# Mutating an antibody Fv against a DUF1488 protein

The target was a DUF1488 domain-containing protein from Betaproteobacteria.

Target sequence: MQEPSGRVLQSGTHIARIAAMPEPDGTFEAQVFVRLSREPEIAETYIPVGMYPNEVDALQAAEERARRALDNHEF

Starting Fv, numbered sequentially along each chain: VH: EVQLVQSGAEVKKPGSSVKVSCKASGGIFRRYAISWVRQAPGQGLEWMGAIYLILDTINYAQKFQGRVTITADESTSTAYMELSSLRSEDTAVYYCARAPLSSYAIDYWGQGTLVTVSS VL: NFMLTQPHSVSESPGKTVTISCTRSSGSIRSRFLQWYQQRPGSAPTTVIYEASKRRSGVPDRFSGSIDSSSNSASLTISGLKTEDEADYYCQSLDLRTHQMIFGGGTKLTVL

Structure prediction before any mutation:
Amino acid sequence: MQEPSGRVLQSGTHIARIAAMPEPDGTFEAQVFVRLSREPEIAETYIPVGMYPNEVDALQAAEERARRALDNHEF
Amino acid sequence: EVQLVQSGAEVKKPGSSVKVSCKASGGIFRRYAISWVRQAPGQGLEWMGAIYLILDTINYAQKFQGRVTITADESTSTAYMELSSLRSEDTAVYYCARAPLSSYAIDYWGQGTLVTVSS
Amino acid sequence: NFMLTQPHSVSESPGKTVTISCTRSSGSIRSRFLQWYQQRPGSAPTTVIYEASKRRSGVPDRFSGSIDSSSNSASLTISGLKTEDEADYYCQSLDLRTHQMIFGGGTKLTVL
Repeated sequence: MQEPSGRVLQSGTHIARIAAMPEPDGTFEAQVFVRLSREPEIAETYIPVGMYPNEVDALQAAEERARRALDNHEF
Repeated sequence: EVQLVQSGAEVKKPGSSVKVSCKASGGIFRRYAISWVRQAPGQGLEWMGAIYLILDTINYAQKFQGRVTITADESTSTAYMELSSLRSEDTAVYYCARAPLSSYAIDYWGQGTLVTVSS
Repeated sequence: NFMLTQPHSVSESPGKTVTISCTRSSGSIRSRFLQWYQQRPGSAPTTVIYEASKRRSGVPDRFSGSIDSSSNSASLTISGLKTEDEADYYCQSLDLRTHQMIFGGGTKLTVL
């Protein structure tokens, strides 16, 4: 049974939220937001990733960037 | 009290380099992007580059790649921009500006540093 | 990189409304990363609008911002125009493909 939470990654005290936002021209913005799990009022860090030709590529890029940010404490 | 205080005006000869400092107070220095933006007399704003300490990233404007170096010293909360091989068209006011990494919208600008390049 | 195109100048009388446009050349204009700066002569710029429509603290509510997707443009609207609004106005965005900060060419607002 698959868990439908593929948009959120957690490492210790931090949560990375990923998304792929569609554009009218058919491309997708890969998005990464990182925050403290216990301090939701502290503003998230938006990490620029890029624009991608489809949703799958955007989500893959966002997930890779998010894992790196969590591993390297880029927050 | 948030402030970005820049080093003083400079007069330079063609071919030399200039290094402008930007000391930030208020907030946690590493949590902000620091951009450098210049403005030649009577002209518009021109982005030169930015440093993102948390992200271990420096982005340079394509026009200035190879001539500009942006650095920062976290212990003094100071960013630096160095422009080499100066020409008369580099005469401008050089601004530092900070933006939170939540929006990347500049919230404070330095007072500007006039750099005059003349023979 | 995309370009942001603004009119070179606009003018209007005190008490009236002026709109300054900012048109993006390629890719979709968006609220995220879209800012407006005001620069009075001899002064550093200040932020008046961020994320296309949000006013910075201390900016009067007669300043507003919007986006029109059909023309791929943003607008800064100043109602109840005052002589102190006479300044240069710049729109700005971020090119996510190249990680470049892009400024519009600027608009000189004259209040007659």

All structures and binding outcomes described here were computed, and none was measured.

## Step 1: heavy Y104F

Heavy Tyr104, in CDR-H3, hydrogen-bonded to the backbone of target Tyr46 and lay against target Tyr46 and Pro48. With phenylalanine there, predicted affinity decreased sharply, and the starting design remained the parent. No reliable pose emerged. Phenylalanine lacks only the hydroxyl, so the hydrogen bond was probably an anchor.

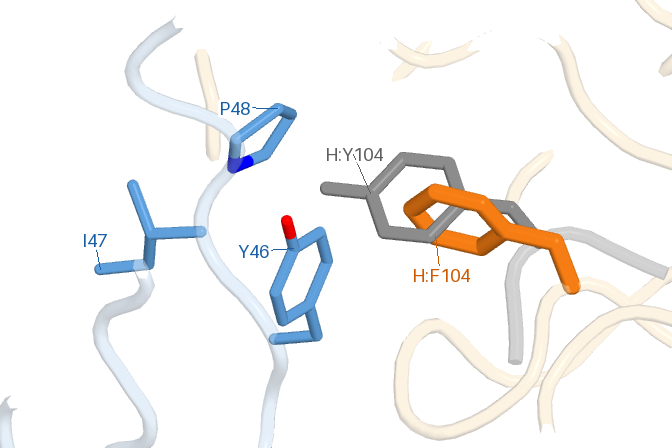
Heavy Y104F, with the old side chain in gray, the new in orange, and target Tyr46, Ile47 and Pro48 in blue. The close-ups each come from a single predicted structure, whose polar contacts are dashed; the description keeps to bonds found in a majority of the models.

## Step 2: heavy R30L

Heavy Arg30, in CDR-H1, only grazed target Phe75. Leucine was expected to reduce affinity and was dropped. It found no lasting contact, while heavy Ile54 lost target Glu74 and heavy Tyr104 lost target Pro48. The arginine may have supported neighboring loops or complemented the acidic target.

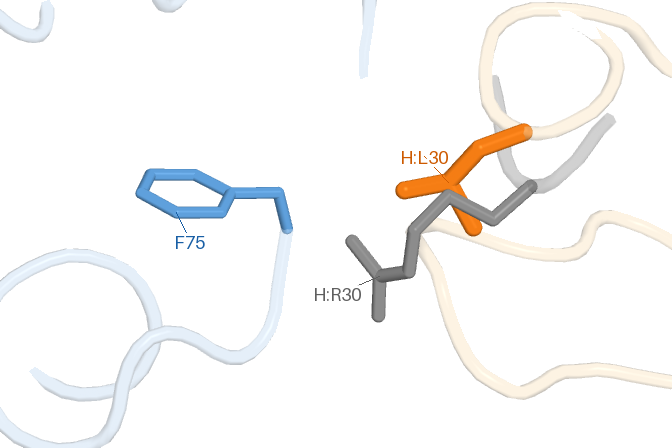
Heavy R30L with target Phe75.

## Step 3: heavy L55F and Y104F, light L96F

Heavy Leu55 (CDR-H2) touched target Ile47, heavy Tyr104 held target Tyr46 and Pro48, and light Leu96 (CDR-L3) met target Glu29 and Met51. The triple mutant came out behind in the prediction, and the parent stayed. Its placement was uncertain. The missing hydroxyl plausibly contributed, though the contacts did not explain why the loss was smaller than in step 1.

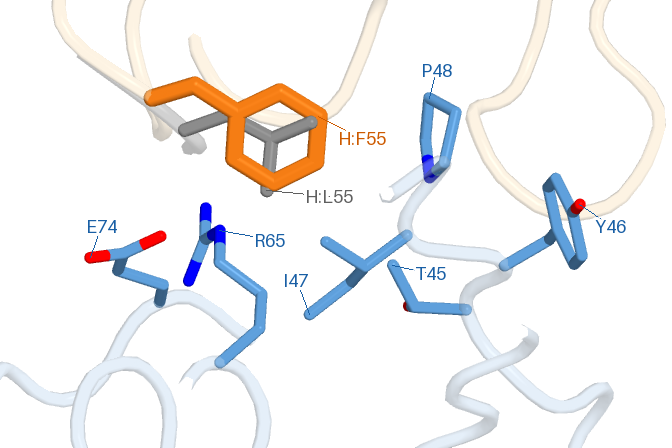
Heavy L55F with target Thr45 through Pro48, Arg65 and Glu74.

## Step 4: heavy R30P and L101P, light L96F

Heavy Arg30 brushed target Phe75, and light Leu96 rested on target Glu29 and Met51. Heavy Leu101, in CDR-H3, touched target Thr45 and shared a backbone-to-backbone hydrogen bond with target Tyr46. The combination was disfavored by the calculation and set aside.

Heavy Pro101 kept both contacts, heavy Pro30 had no steady partner, and light Phe96 met target Pro48. The pose shifted: heavy Ile54 traded target Glu74 and Phe75 for a backbone hydrogen bond to target His14, and light Arg30 lost its salt bridge to target Glu23. These losses may have outweighed the gains, but no single mutation could be blamed.

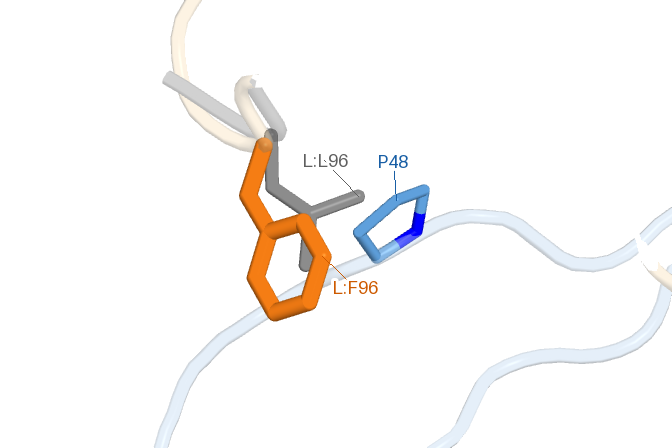
Light L96F with target Pro48, the parent laid onto the new pose.

## Step 5: heavy I54L

Heavy Ile54, in CDR-H2, sat against target Glu74 and Phe75. Leucine left predicted affinity essentially unchanged, so the parent was retained. It touched target His73 and Phe75 and made a backbone hydrogen bond to the former, while light His99 gained contact with target Val49. The exchange apparently balanced out.

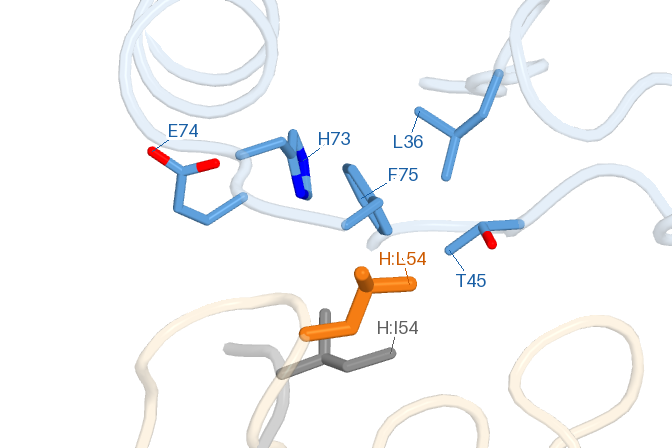
Heavy I54L with target Leu36, Thr45 and His73 through Phe75.

## Step 6: heavy S103R

Heavy Ser103, in CDR-H3, had no persistent target contact. Arginine came out level in the prediction and was not adopted. It also found no partner, suggesting that the added charge pointed away from the interface.

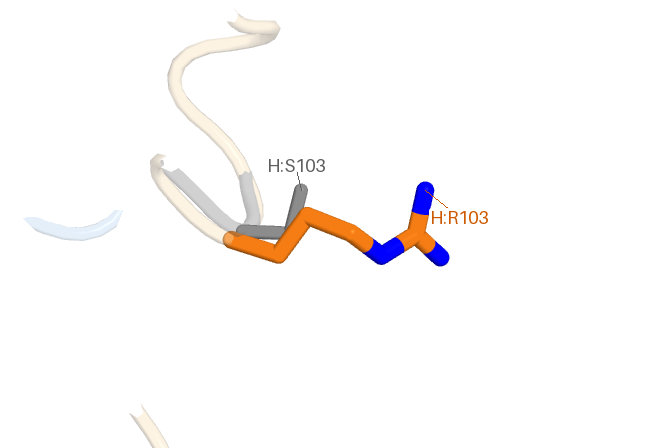
Heavy S103R, with no target residue near enough to draw.

## Step 7: heavy Y104V

Heavy Tyr104 offered its ring to target Tyr46 and Pro48 and its hydroxyl to the target backbone. Valine was predicted to diminish binding greatly and was discarded. The complex had no dependable pose. Like phenylalanine, valine cannot make the side-chain hydrogen bond, which again pointed to the hydroxyl.

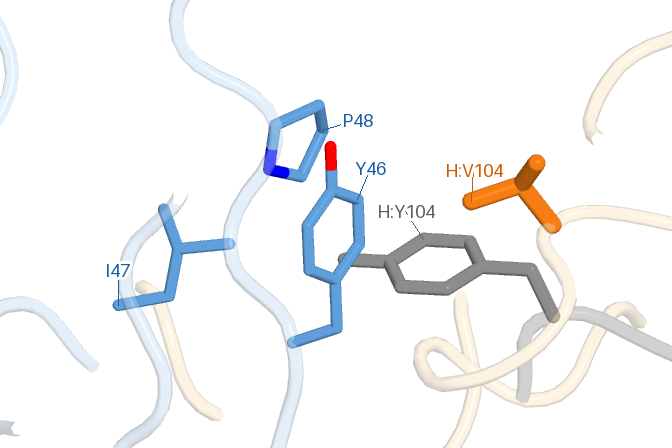
Heavy Y104V with target Tyr46, Ile47 and Pro48.

## Step 8: heavy R31N and S102D, light R32I

Heavy Arg31 (CDR-H1) skimmed target Ile42 and Phe75, and heavy Ser102 (CDR-H3) lightly contacted target Ala43, Glu44 and Tyr46. Light Arg32 (CDR-L1) lay against target Phe33 and Tyr46. Predicted affinity decreased steeply, and the parent stood. The variant could not be placed reliably. Removing two arginines and adding an aspartate near target Glu44 may have caused repulsion, though the effects were not separated.

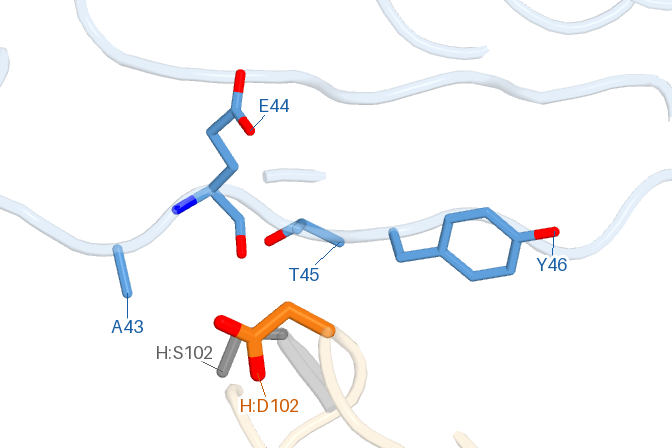
Heavy S102D laid onto the parent's pose, with target Ala43 through Tyr46.

## Step 9: light R32M

Light Arg32, which contacted the rings of target Phe33 and Tyr46, was mutated alone. Methionine was strongly disfavored by the calculation and was not kept. No clear pose resulted. A long hydrophobic chain seemed insufficient, perhaps because arginine's flat, charged tip suits both aromatic rings and an acidic neighborhood. The isoleucine in step 8 lacked that group too.

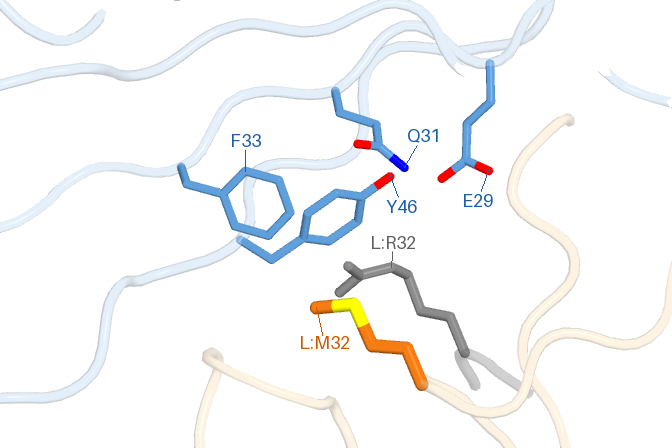
Light R32M with target Glu29, Gln31, Phe33 and Tyr46.

## Step 10: light S31N, Q100N and M101W

Light Ser31 in CDR-L1 and light Gln100 and Met101 in CDR-L3 had no stable target contacts. Predicted affinity stayed about the same, and the parent continued. The replacements were equally unengaged, which probably explained the tolerance. Light Arg32 lost target Tyr46 without evident cost.

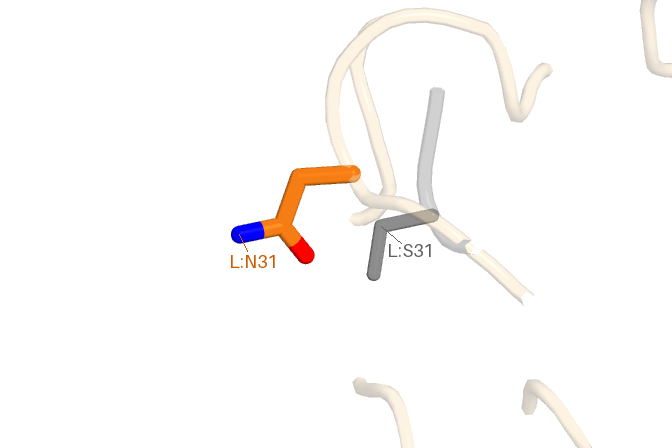
Light S31N, with no target residue within drawing range.

## Step 11: light F33L

Light Phe33, in CDR-L1, leaned on target Tyr46. Leucine was predicted to diminish binding, leaving the parent in place. With no trustworthy pose, the cause remained uncertain, but the shorter, branched side chain may have fitted poorly against the tyrosine.

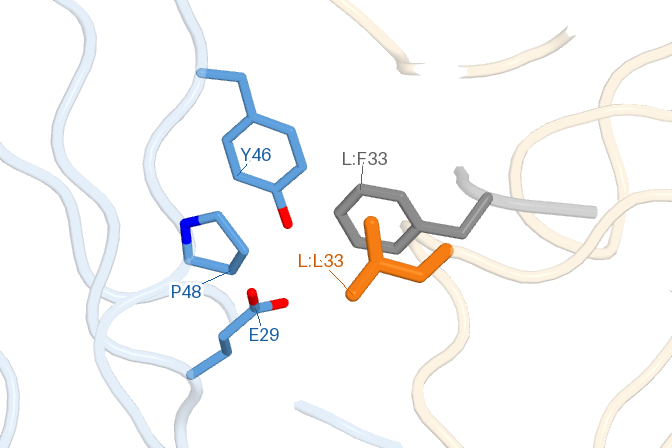
Light F33L with target Glu29, Tyr46 and Pro48.

## Step 12: heavy I54S

Heavy Ile54 pressed against Glu74 and Phe75 at the end of the target chain. Serine was expected to enhance affinity, and this variant became the parent.

Heavy Ser54 still touched target Phe75 and hydrogen-bonded to that residue's backbone through both its own backbone and its hydroxyl. Heavy Leu55 gained a backbone hydrogen bond to target Arg65, although heavy Asp56 came close to the like-charged target Glu74. Since leucine had made little difference, a small polar side chain probably suited this exposed backbone better than hydrophobic bulk.

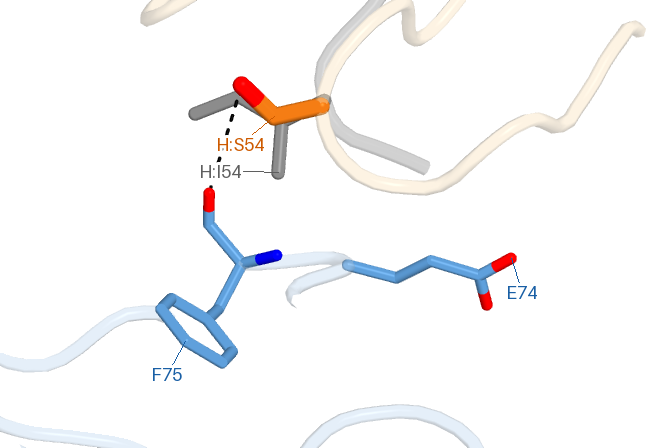
Heavy I54S with target Glu74 and Phe75.

## Step 13: heavy L55I

Heavy Leu55 contacted target Ile47 and made a backbone hydrogen bond to target Arg65. Predicted affinity increased with isoleucine, which was carried forward alongside heavy Ser54.

Heavy Ile55 kept both interactions and also reached target Glu74, while heavy Asp56 no longer crowded that glutamate. Branching nearer the backbone may have improved the fit and relieved repulsion, outweighing the lost packing between light His99 and target Val49.

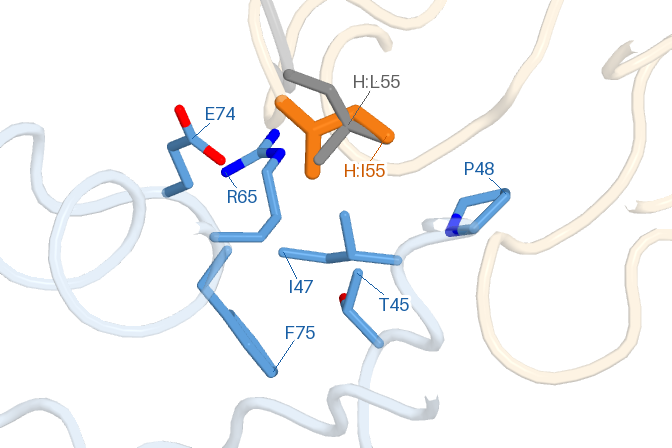
Heavy L55I with target Thr45, Ile47, Pro48, Arg65, Glu74 and Phe75.

## Step 14: light F33M, L96V and H99F

Light Phe33 touched target Tyr46, light Leu96 touched target Glu29 and Met51, and light His99 (CDR-L3) hydrogen-bonded to the backbone of target Val49. Together the mutations came out ahead in the prediction, and all three entered the parent.

Light Met33 retained target Tyr46, light Val96 met target Glu29 and Pro48, and light Phe99 settled against the same proline. Light Ser28 lost target Pro24, and light Arg32 lost target Tyr46. Enclosing the proline may have helped, and flexible methionine may have fitted where leucine had not, but no mutation's contribution was isolated.

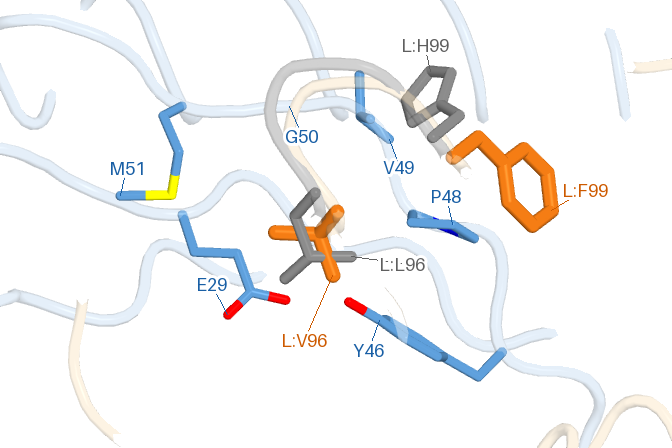
Light L96V and H99F with target Glu29, Tyr46 and Pro48 through Met51.

## Step 15: heavy I55F, light S28N and V96F

Heavy Ile55 engaged target Ile47, Glu74 and Arg65. Light Ser28 (CDR-L1) made two hydrogen bonds to target Glu23, and light Val96 touched target Glu29 and Pro48. The set was expected to reduce affinity substantially and was dropped.

Heavy Phe55 contacted target Thr45, Ile47 and Phe75 but lost the bond to target Arg65. Light Asn28 touched target Pro24 and kept only the backbone bond to target Glu23, while light Phe96 added target Tyr46. The extra packing apparently did not repay the lost hydrogen bonds, though any of the mutations could have been responsible.

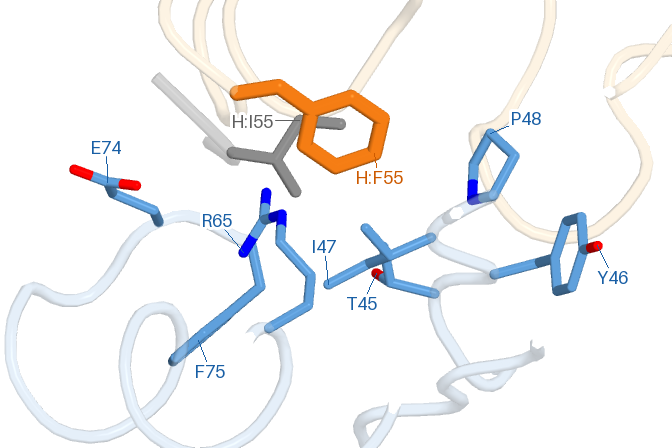
Heavy I55F with target Thr45 through Pro48, Arg65, Glu74 and Phe75.

## Heavy I54S and L55I with light F33M, L96V and H99F

The best design was the parent from step 14. It came out far ahead of the start in the prediction, with a confidently modelled interface.

Final Fv: VH: EVQLVQSGAEVKKPGSSVKVSCKASGGIFRRYAISWVRQAPGQGLEWMGAIYLSIDTINYAQKFQGRVTITADESTSTAYMELSSLRSEDTAVYYCARAPLSSYAIDYWGQGTLVTVSS VL: NFMLTQPHSVSESPGKTVTISCTRSSGSIRSRMLQWYQQRPGSAPTTVIYEASKRRSGVPDRFSGSIDSSSNSASLTISGLKTEDEADYYCQSLDVRTFQMIFGGGTKLTVL

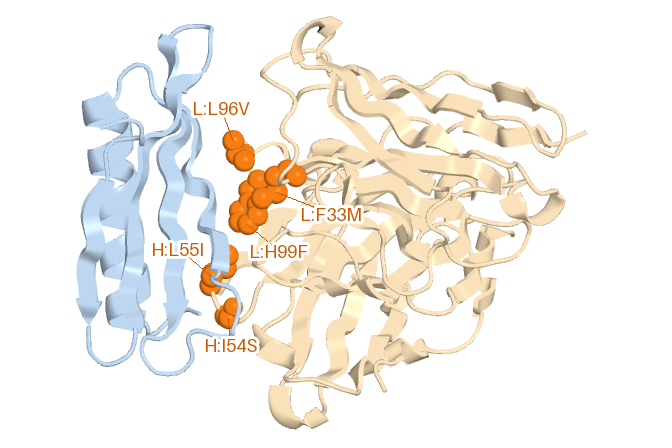
The final complex, with the target in pale blue, the binder in pale orange and the mutated side chains as orange spheres.

The predictions favored a binder centered on the target strand from Thr45 to Pro48. Heavy Tyr104 needed its hydroxyl, and heavy position 101 paired with the strand's backbone. Light Arg32 was preferred beside target Phe33, while light Ser28 and Arg30 supplied polar partners for target Glu23 and light Arg97 covered target Met51. Nonpolar light Met33, Val96 and Phe99 were favored as a group around target Tyr46 and Pro48. Near the target's chain end, the calculation preferred a small hydrogen-bonding serine at heavy 54 and a compact isoleucine at heavy 55.

The predictions argued against replacing heavy Tyr104, swapping heavy Arg30 or light Arg32 for hydrophobic residues, or placing leucine at light 33. Every combination with phenylalanine at heavy 55 or light 96 was also disfavored, and mutating residues that never reached the target brought no predicted gain.